The target is 2-oxo-4-hydroxy-4-carboxy-5-ureidoimidazoline decarboxylase from unclassified Chloroflexota.

Target sequence: MPVALPPIDELDRLDTADFAGAMALVFEANPLLLERLARGRPFRSYAALIAAAREIVGRMSESERVALLASHPRIGSREAMSPASRREQGSASNAAIEDELSQLQDQYERTFGFRFVVFVNRRPRQAIVEVLRRRLNTTREIELATGIAEYLAICADRAGIGAV

Starting nanobody, numbered sequentially along the chain: EVQLVESGGGLVQAGGSLRLSCAASGRTSSIFAMGWFRQAPGKERTFVARIYRNSGTTYYADSVKGRFTISRDNAKNTVYLQMNSLKPEDTAIYYCAALAVISSGGPAVYWGQGTQVTVSS

This is the structural model for those sequences.
């Protein structure tokens, strides 16, 4: 059971460093995004916070968006992951599927130059492998946009407002 | 990894005081806030108090405002809960929590094993 996010009005009273720490619960350790969100306070709701994040990310350069995706953990990583990341990655299945997922993620990063990001939304690993195969057959421009949209969907889900 | 060790619980008469301690060890540089939660028998774990590491800003549940004070010693990675004017309703297992950001992902919450506080009338 994850700890509930701080009430939105508590965020308005934090200094920038404490705001960044608390909001990494939603946005991960993304300093540029977190700094800009802190300057945009106050927020009326977590929905408004997510909307502000979408606008900020929409103005980011390509290299800034690539860095944003790099902060997100790989699917299947066994290192210290948060409970939210484990829920977002779904259940591990068998070793053959996990090996294929790892190999396809390596191929994705070699092909496009950034992390594969997908909002798993409780789907089994086999479904994620199929998504990854399809996305390998797209262009870098499309994949960067798709990865950013998926990242923001994850953030919205963590904030409790769904993937809108 | 973060490990949390609570101490200071016990049996006390109503109107009395207790001071709980929680020492954090391990990868403590990732901690941005620490706090206390409590769980009465048959009830869910509820928020008591939180203190932010950088600013020292504190927040309290309404039921404990004015009676409980959270404080910290950042050099020791330790937080304290001074509980005054204790009531039988404060009887619970008190859990220390540390909120941290892991470099490879999202947030993590670490829990202590809890310390029993029993307030008799």
């Amino acid at each position: 059971m994850p700890v509930a996010l701080p009430p939105i009005d508590e965020l308005d009273r934090l200094d920038t460093a404490d705001f960044a720490g608390a909001m990494a619960l939603v946005f991960e350790a993304n300093p540029l995004l977190l700094e800009r969100l802190a300057r945009g306070r106050p927020f009326r709701s977590y929905a408004a916070l997510i909307a502000a994040a979408r606008e900020i990310v929409g103005r980011m350069s390509e290299s800034e968006r690539v860095a944003l995706l790099a902060s997100h953990p790989r699917i299947g990583s066994r290192e210290a992951m948060s409970p939210a990341s484990r829920r977002e990655q779904g259940s591990a299945s068998n070793a053959a599927i996990e090996d294929e997922l790892s190999q396809l993620q390596d191929q994705y990063e070699r092909t496009f130059g950034f992390r594969f990001v997908v909002f798993v939304n409780r789907r089994p690993r086999q479904a994620i492998v199929e998504v990854l195969r399809r996305r390998l057959n797209t262009t870098r421009e499309i994949e960067l946009a798709t990865g950013i949209a998926e990242y923001l969907a994850i953030c919205a889900d963590r904030a409790g407002i769904g993937a809108v | 990894e973060v490990q949390l060790v609570e101490s200071g619980g016990g049996l006390v008469q109503a109107g009395g005081s207790l001071r709980l301690s929680c020492a954090a060890s391990g990868r403590t540089s990732s901690i941005f806030a620490m706090g206390w939660f409590r769980q009465a028998p048959g009830k869910e774990r509820t928020f008591v108090a939180r203190i932010y590491r950088n600013s020292g800003t504190t927040y309290y549940a309404d039921s404990v405002k004015g009676r409980f004070t959270i404080s910290r010693d950042n050099a020791k990675n330790t937080v304290y809960l001074q509980m005054n004017s204790l009531k039988p309703e404060d009887t619970a297992i008190y859990y220390c929590a540390a909120l941290a950001v892991i470099s490879s992902g999202g947030p993590a919450v670490y829990w202590g094993q809890g310390t029993q506080v029993t307030v008799s009338s």

All structures and binding outcomes described here are computed, not measured.

## Step 1: T57K

Given T57K, in CDR2, the variant is expected to bind better than the starting design. The binder's Thr57 has no lasting contact with the target, whereas Lys57 hydrogen-bonds to the backbone of target Arg13. The longer reach of lysine probably explains the gain, even though binder Tyr59 stops resting against Arg13. This variant becomes the baseline.

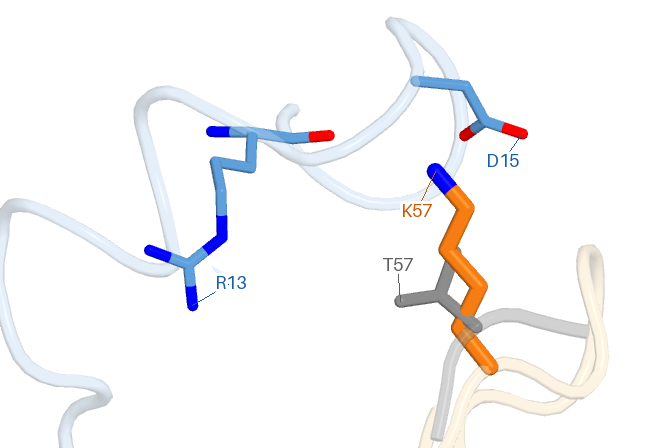
T57K beside target Arg13 and Asp15, with the old side chain gray, the new one orange and target residues blue. Each close-up shows one of several predicted models, with close polar atoms joined by dashes; the description keeps to bonds found in a majority of the models.

## Step 2: P107G

With P107G, in CDR3, predicted affinity rises. Pro107 lies against target Ala24, Leu25 and Arg158, and its backbone hydrogen-bonds to Ser82. Glycine trades these contacts for a backbone-to-backbone hydrogen bond with Ala24. Nearby, binder Ile102 meets target Ser82, while binder Ser104 and Gly105 bond to the backbones of target Ala80 and Ala29, respectively. Removing the rigid ring may let the loop settle more closely. The replacement is kept.

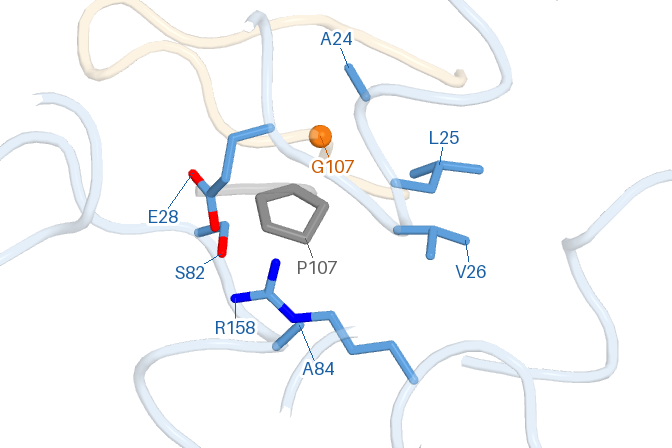
P107G with target Ala24, Leu25, Ser82 and Arg158.

## Step 3: Y59H

The modelled consequence of Y59H, in CDR2, is preserved binding. Tyr59 touches target Glu10 and Leu14, while the smaller histidine reaches only Glu10. Binder Asn54 and Ser55 also lose contacts around target Asp15, Ala17 and Asp18, apparently at little cost. The baseline keeps Tyr59.

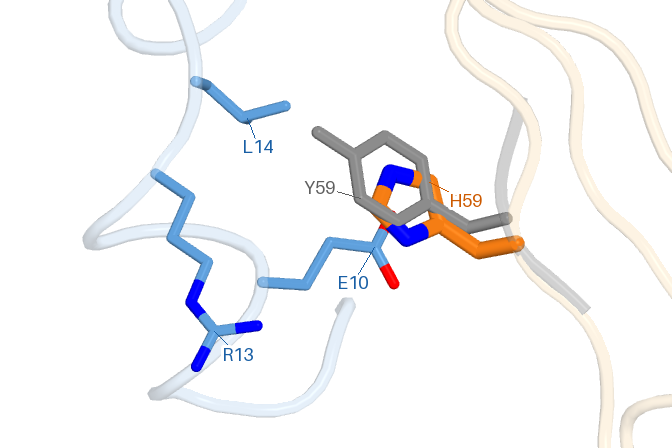
Y59H with target Glu10, Arg13 and Leu14.

## Step 4: Y52F

With Y52F, in CDR2, the predicted interaction suffers. Phenylalanine still lies against target Leu14 and Asp18, but loses both the hydrogen bond and the packing that tyrosine makes with Glu10. The side chains differ only by a hydroxyl, which suggests that this acidic partner favors a hydrogen-bond donor. Tyr52 stays.

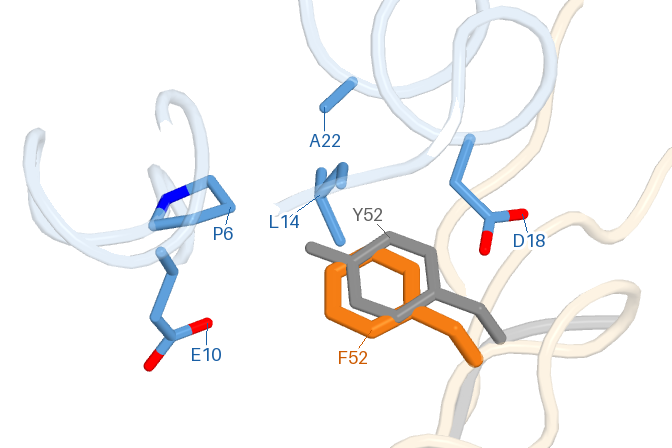
Y52F with target Glu10, Leu14 and Asp18.

## Step 5: L99F

After L99F, in CDR3, computed binding holds steady against the baseline. Leu99 only grazes target Ala4 and Leu25. The larger phenylalanine sits against Ala4, but binder Ser104 loses its hydrogen bond to the backbone of target Ala80. The changes may cancel, and Leu99 is retained.

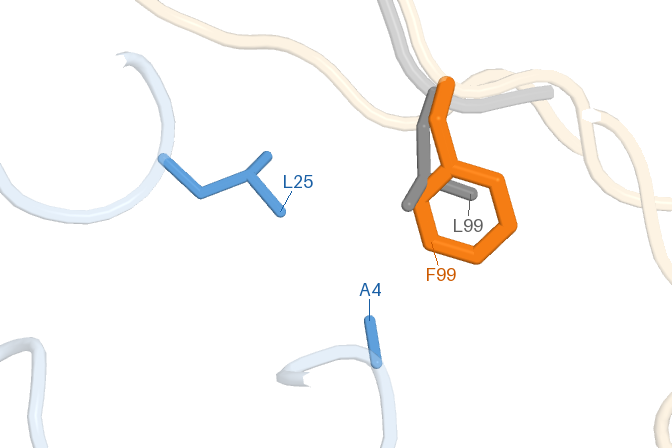
L99F with target Ala4 and Leu25.

## Step 6: F32W

In the CDR1 mutant F32W, binding is predicted to be preserved. Tryptophan keeps the contacts with target Gly21 and Ala22, reaches Leu25 and hydrogen-bonds to the Gly21 backbone. The backbone of binder Asn54 also gains a bond to target Asp18. However, binder Val101 and Ala108 part from target Ala24 and Pro83, respectively, so local gains may be paid for elsewhere. The baseline is unchanged.

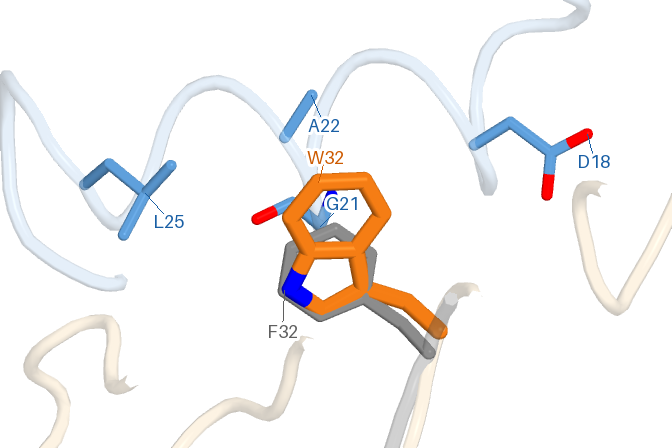
F32W with target Gly21, Ala22 and Leu25.

## Step 7: S104Y

Given S104Y, in CDR3, the variant is expected to equal the baseline in binding. Ser104 touches target Ala80 and hydrogen-bonds to its backbone, whereas tyrosine leans on Pro73 and Glu79. Exchanging a polar bond for ring packing appears to be an even trade, and Ser104 remains.

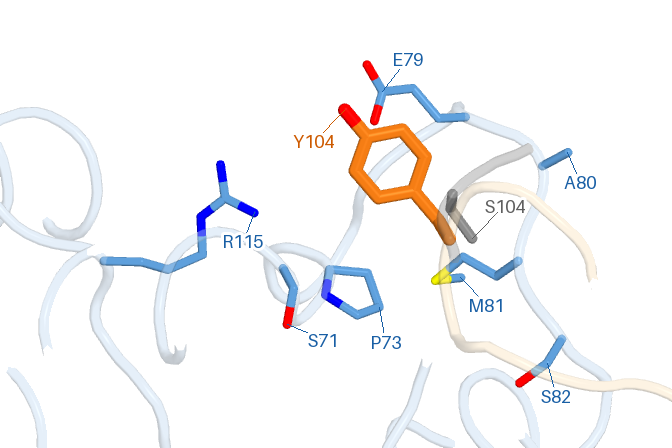
S104Y with target Pro73, Glu79 and Ala80.

## Step 8: F32Q/G106F

With F32Q/G106F, spanning CDR1 and CDR3, predicted affinity rises. Gly106 only skims the target, but Phe106 nestles among target Glu28, His72, Pro73, Ala80, Ser85 and Arg158. Binder Gln32 keeps the contact with target Gly21 and drops Ala22.

Elsewhere, binder Leu99 settles against target Ala22 and Leu25, and the backbone of binder Asn54 bonds to target Asp18. Binder Val101 loses target Ala24, and binder Ile102 loses Met81 and Ser82. An aromatic ring filling space that glycine leaves empty is a plausible source of the gain, but neither replacement is tested alone. Both enter the baseline.

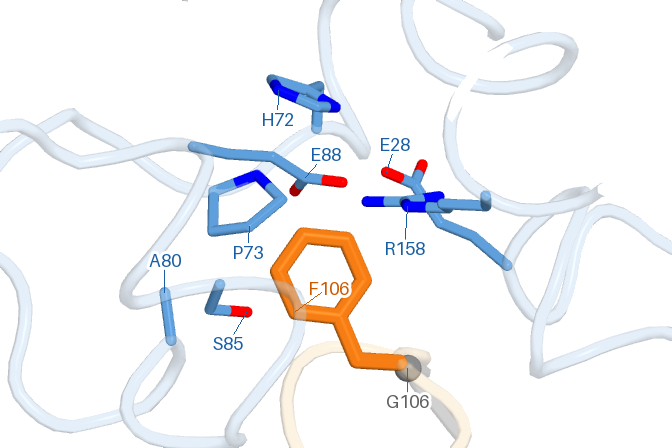
G106F with target Glu28, His72, Pro73, Ala80, Ser85 and Arg158.

## Step 9: G107E

The predicted consequence of G107E is greatly weakened binding. Glutamate presses against target Ala24 and Leu25 without glycine's backbone bond to Ala24, and binder Phe106 loses touch with target Glu28. A long, negatively charged side chain probably fits poorly beside nonpolar residues and the acidic Glu28. Gly107 stays.

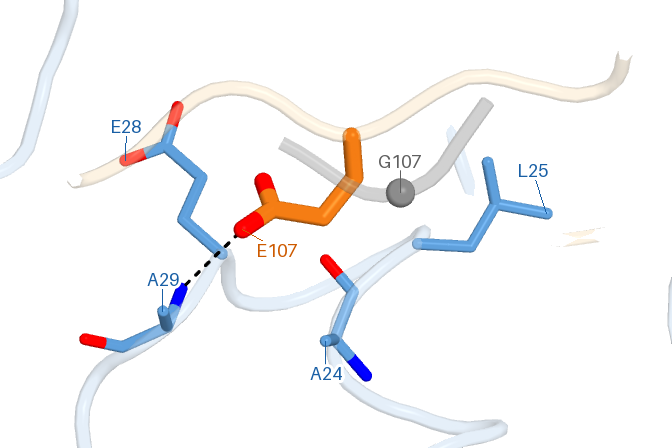
G107E with target Ala24, Leu25, Glu28 and Ala29.

## Step 10: G107S

With G107S, the modelled interaction is essentially unaffected. Serine also touches target Ala24 and Leu25 and forfeits the Ala24 bond, so that bond alone seems unlikely to explain the glutamate result. The loop finds new partners: binder Ser104 takes over the backbone bond to target Ala29, and binder Gly105 bonds to target Ser71 instead. Binder Phe106 exchanges target Glu28 and Pro73 for Ser82. A small, neutral residue may leave room for this adjustment. The baseline retains glycine.

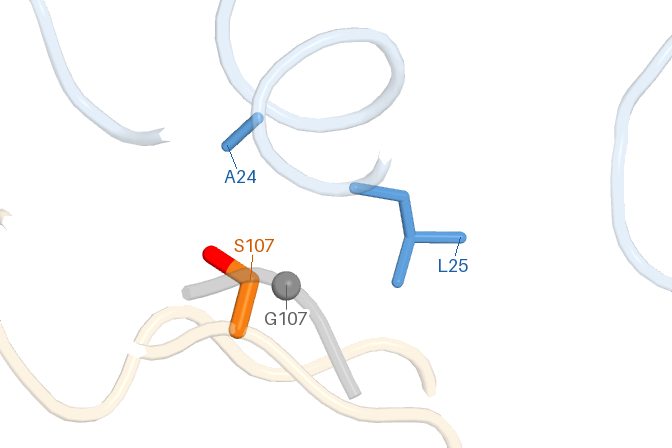
G107S with target Ala24 and Leu25.

## Step 11: V109T

After V109T, in CDR3, predicted binding holds level with the baseline. Valine contacts target Ala4 and Leu25, while threonine, similar in shape but more polar, keeps only Ala4. The contact with Leu25 appears dispensable here. The replacement is not adopted.

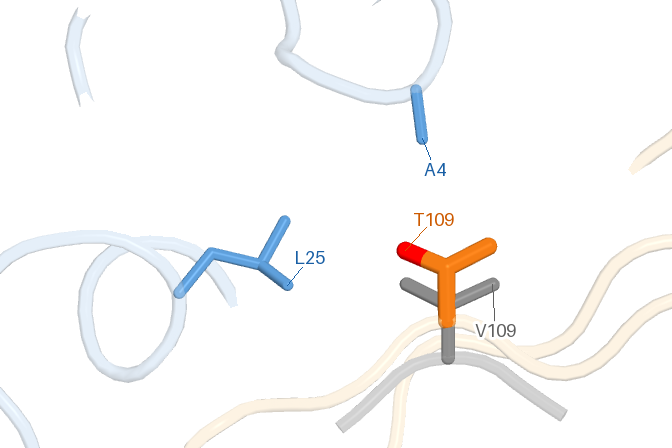
V109T with target Ala4 and Leu25.

## Step 12: S55T

For the CDR2 mutant S55T, computed binding is preserved. Threonine retains a hydroxyl and, like serine, hydrogen-bonds to target Asp18 through both side chain and backbone. It also touches target Asp15, and binder Asn54 gains packing against Asp18, without evident benefit. Ser55 remains.

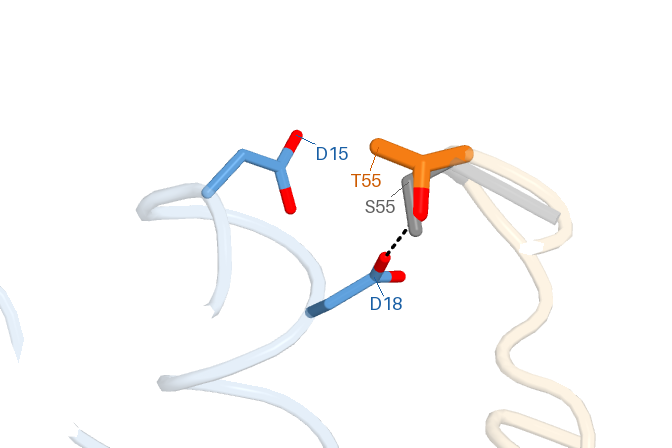
S55T with target Asp15 and Asp18.

## Step 13: F106R/G107P

Given F106R/G107P, the variant is expected to fall far short of the baseline in binding. Of the broad target patch around binder Phe106, arginine keeps only Pro73. Pro107 touches target Ala24, Leu25 and Glu28 but lacks the backbone bond to Ala24. Lost aromatic packing and a stiffer loop could both contribute, and their effects cannot be separated here. Neither replacement is kept.

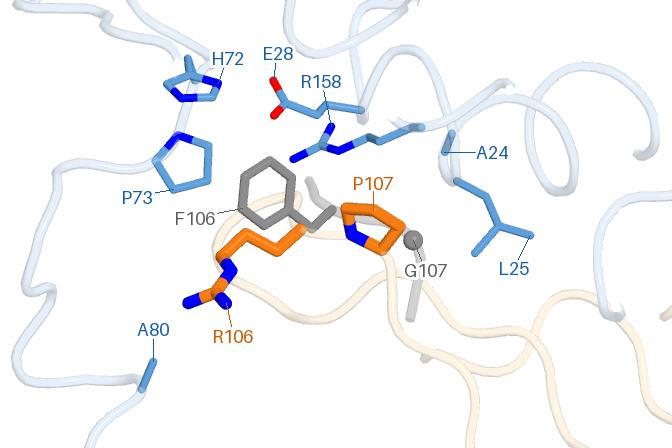
F106R/G107P with target Ala24, Leu25, Glu28, His72, Pro73 and Arg158.

## Step 14: Y52Q

With Y52Q, predicted affinity falls sharply. The variant cannot be placed reliably on the target, so there are no new contacts to interpret. Glutamine can donate hydrogen bonds, but it presumably cannot replace a ring that covers target Leu14 and Asp18 while holding a hydroxyl toward Glu10. The baseline keeps Tyr52.

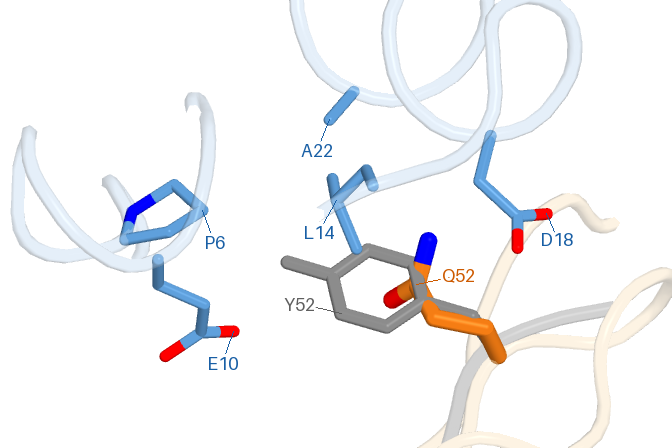
Y52Q, laid onto the earlier design's pose, with target Glu10, Leu14 and Asp18.

## Step 15: N54S

The computed consequence of N54S, in CDR2, is preserved binding. Serine gives up asparagine's contact with target Ala17 and hydrogen-bonds to Asp15. The backbone bond to target Asp18 survives, which may explain the tolerance. Asn54 stays.

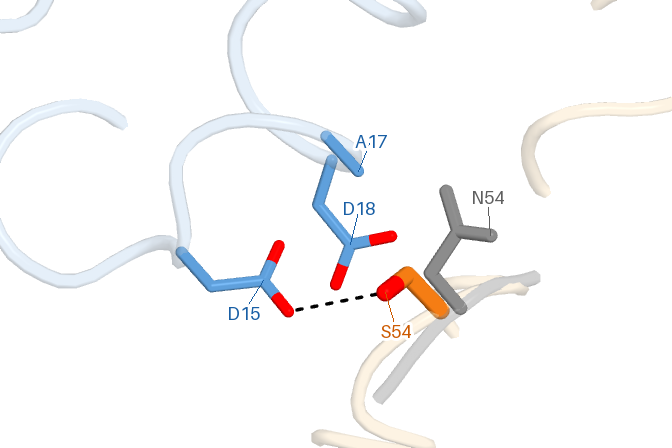
N54S with target Asp15, Ala17 and Asp18.

## Step 16: N54S/Y59S

With N54S/Y59S, the predicted interaction is about the same as the baseline's. Ser54 behaves as it does alone, while Ser59 replaces tyrosine's packing against target Glu10 and Leu14 with a hydrogen bond to Glu10. Binder Lys57 loses its bond to the backbone of target Arg13 and sits near that residue's positive charge. The new hydrogen bonds may offset these drawbacks. Neither replacement is carried forward.

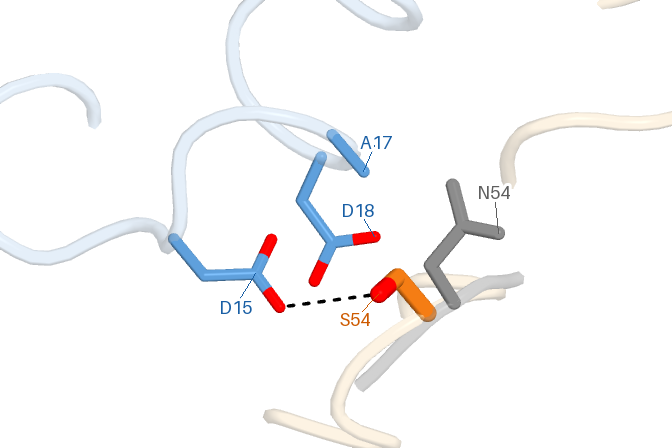
N54S, from the paired replacement, with target Asp15, Ala17 and Asp18.

## The final design

The best design carries F32Q/T57K/G106F/P107G. It has a confidently modelled interface and is predicted to bind far better than the starting nanobody.

Final sequence: EVQLVESGGGLVQAGGSLRLSCAASGRTSSIQAMGWFRQAPGKERTFVARIYRNSGKTYYADSVKGRFTISRDNAKNTVYLQMNSLKPEDTAIYYCAALAVISSGFGAVYWGQGTQVTVSS

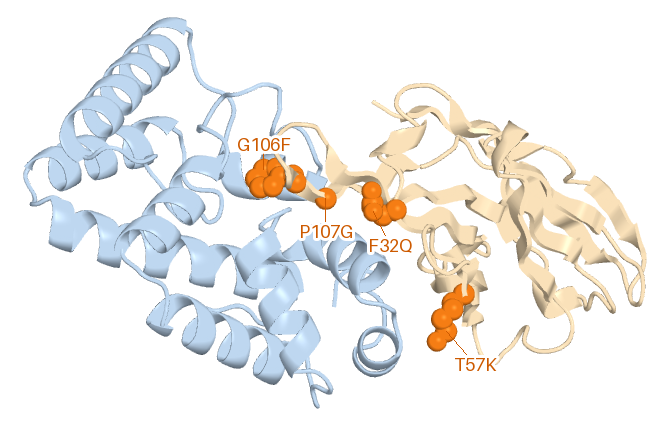
The final complex, with the target pale blue, the binder pale orange and side chains that differ from the start as orange spheres.

In the binder's CDR2, the predictions favor polar partners for the target's acidic residues. Arg50 forms a salt bridge with target Glu10, Tyr52 hydrogen-bonds to the same residue, and serine or threonine at 55 bonds to target Asp18. Lysine at 57 extends this patch to the backbone of target Arg13.

In CDR3, they favor Phe106, gained together with Gln32 in CDR1, against the target surface around His72, Pro73 and Arg158. Beside it, position 107 does best with something small and neutral, either glycine or serine. Binder positions 32, 54, 59, 99, 104 and 109 tolerate the alternatives tried.

The predictions argue against removing the hydroxyl or ring of binder Tyr52, placing glutamate or proline at 107, and pairing that proline with arginine at 106.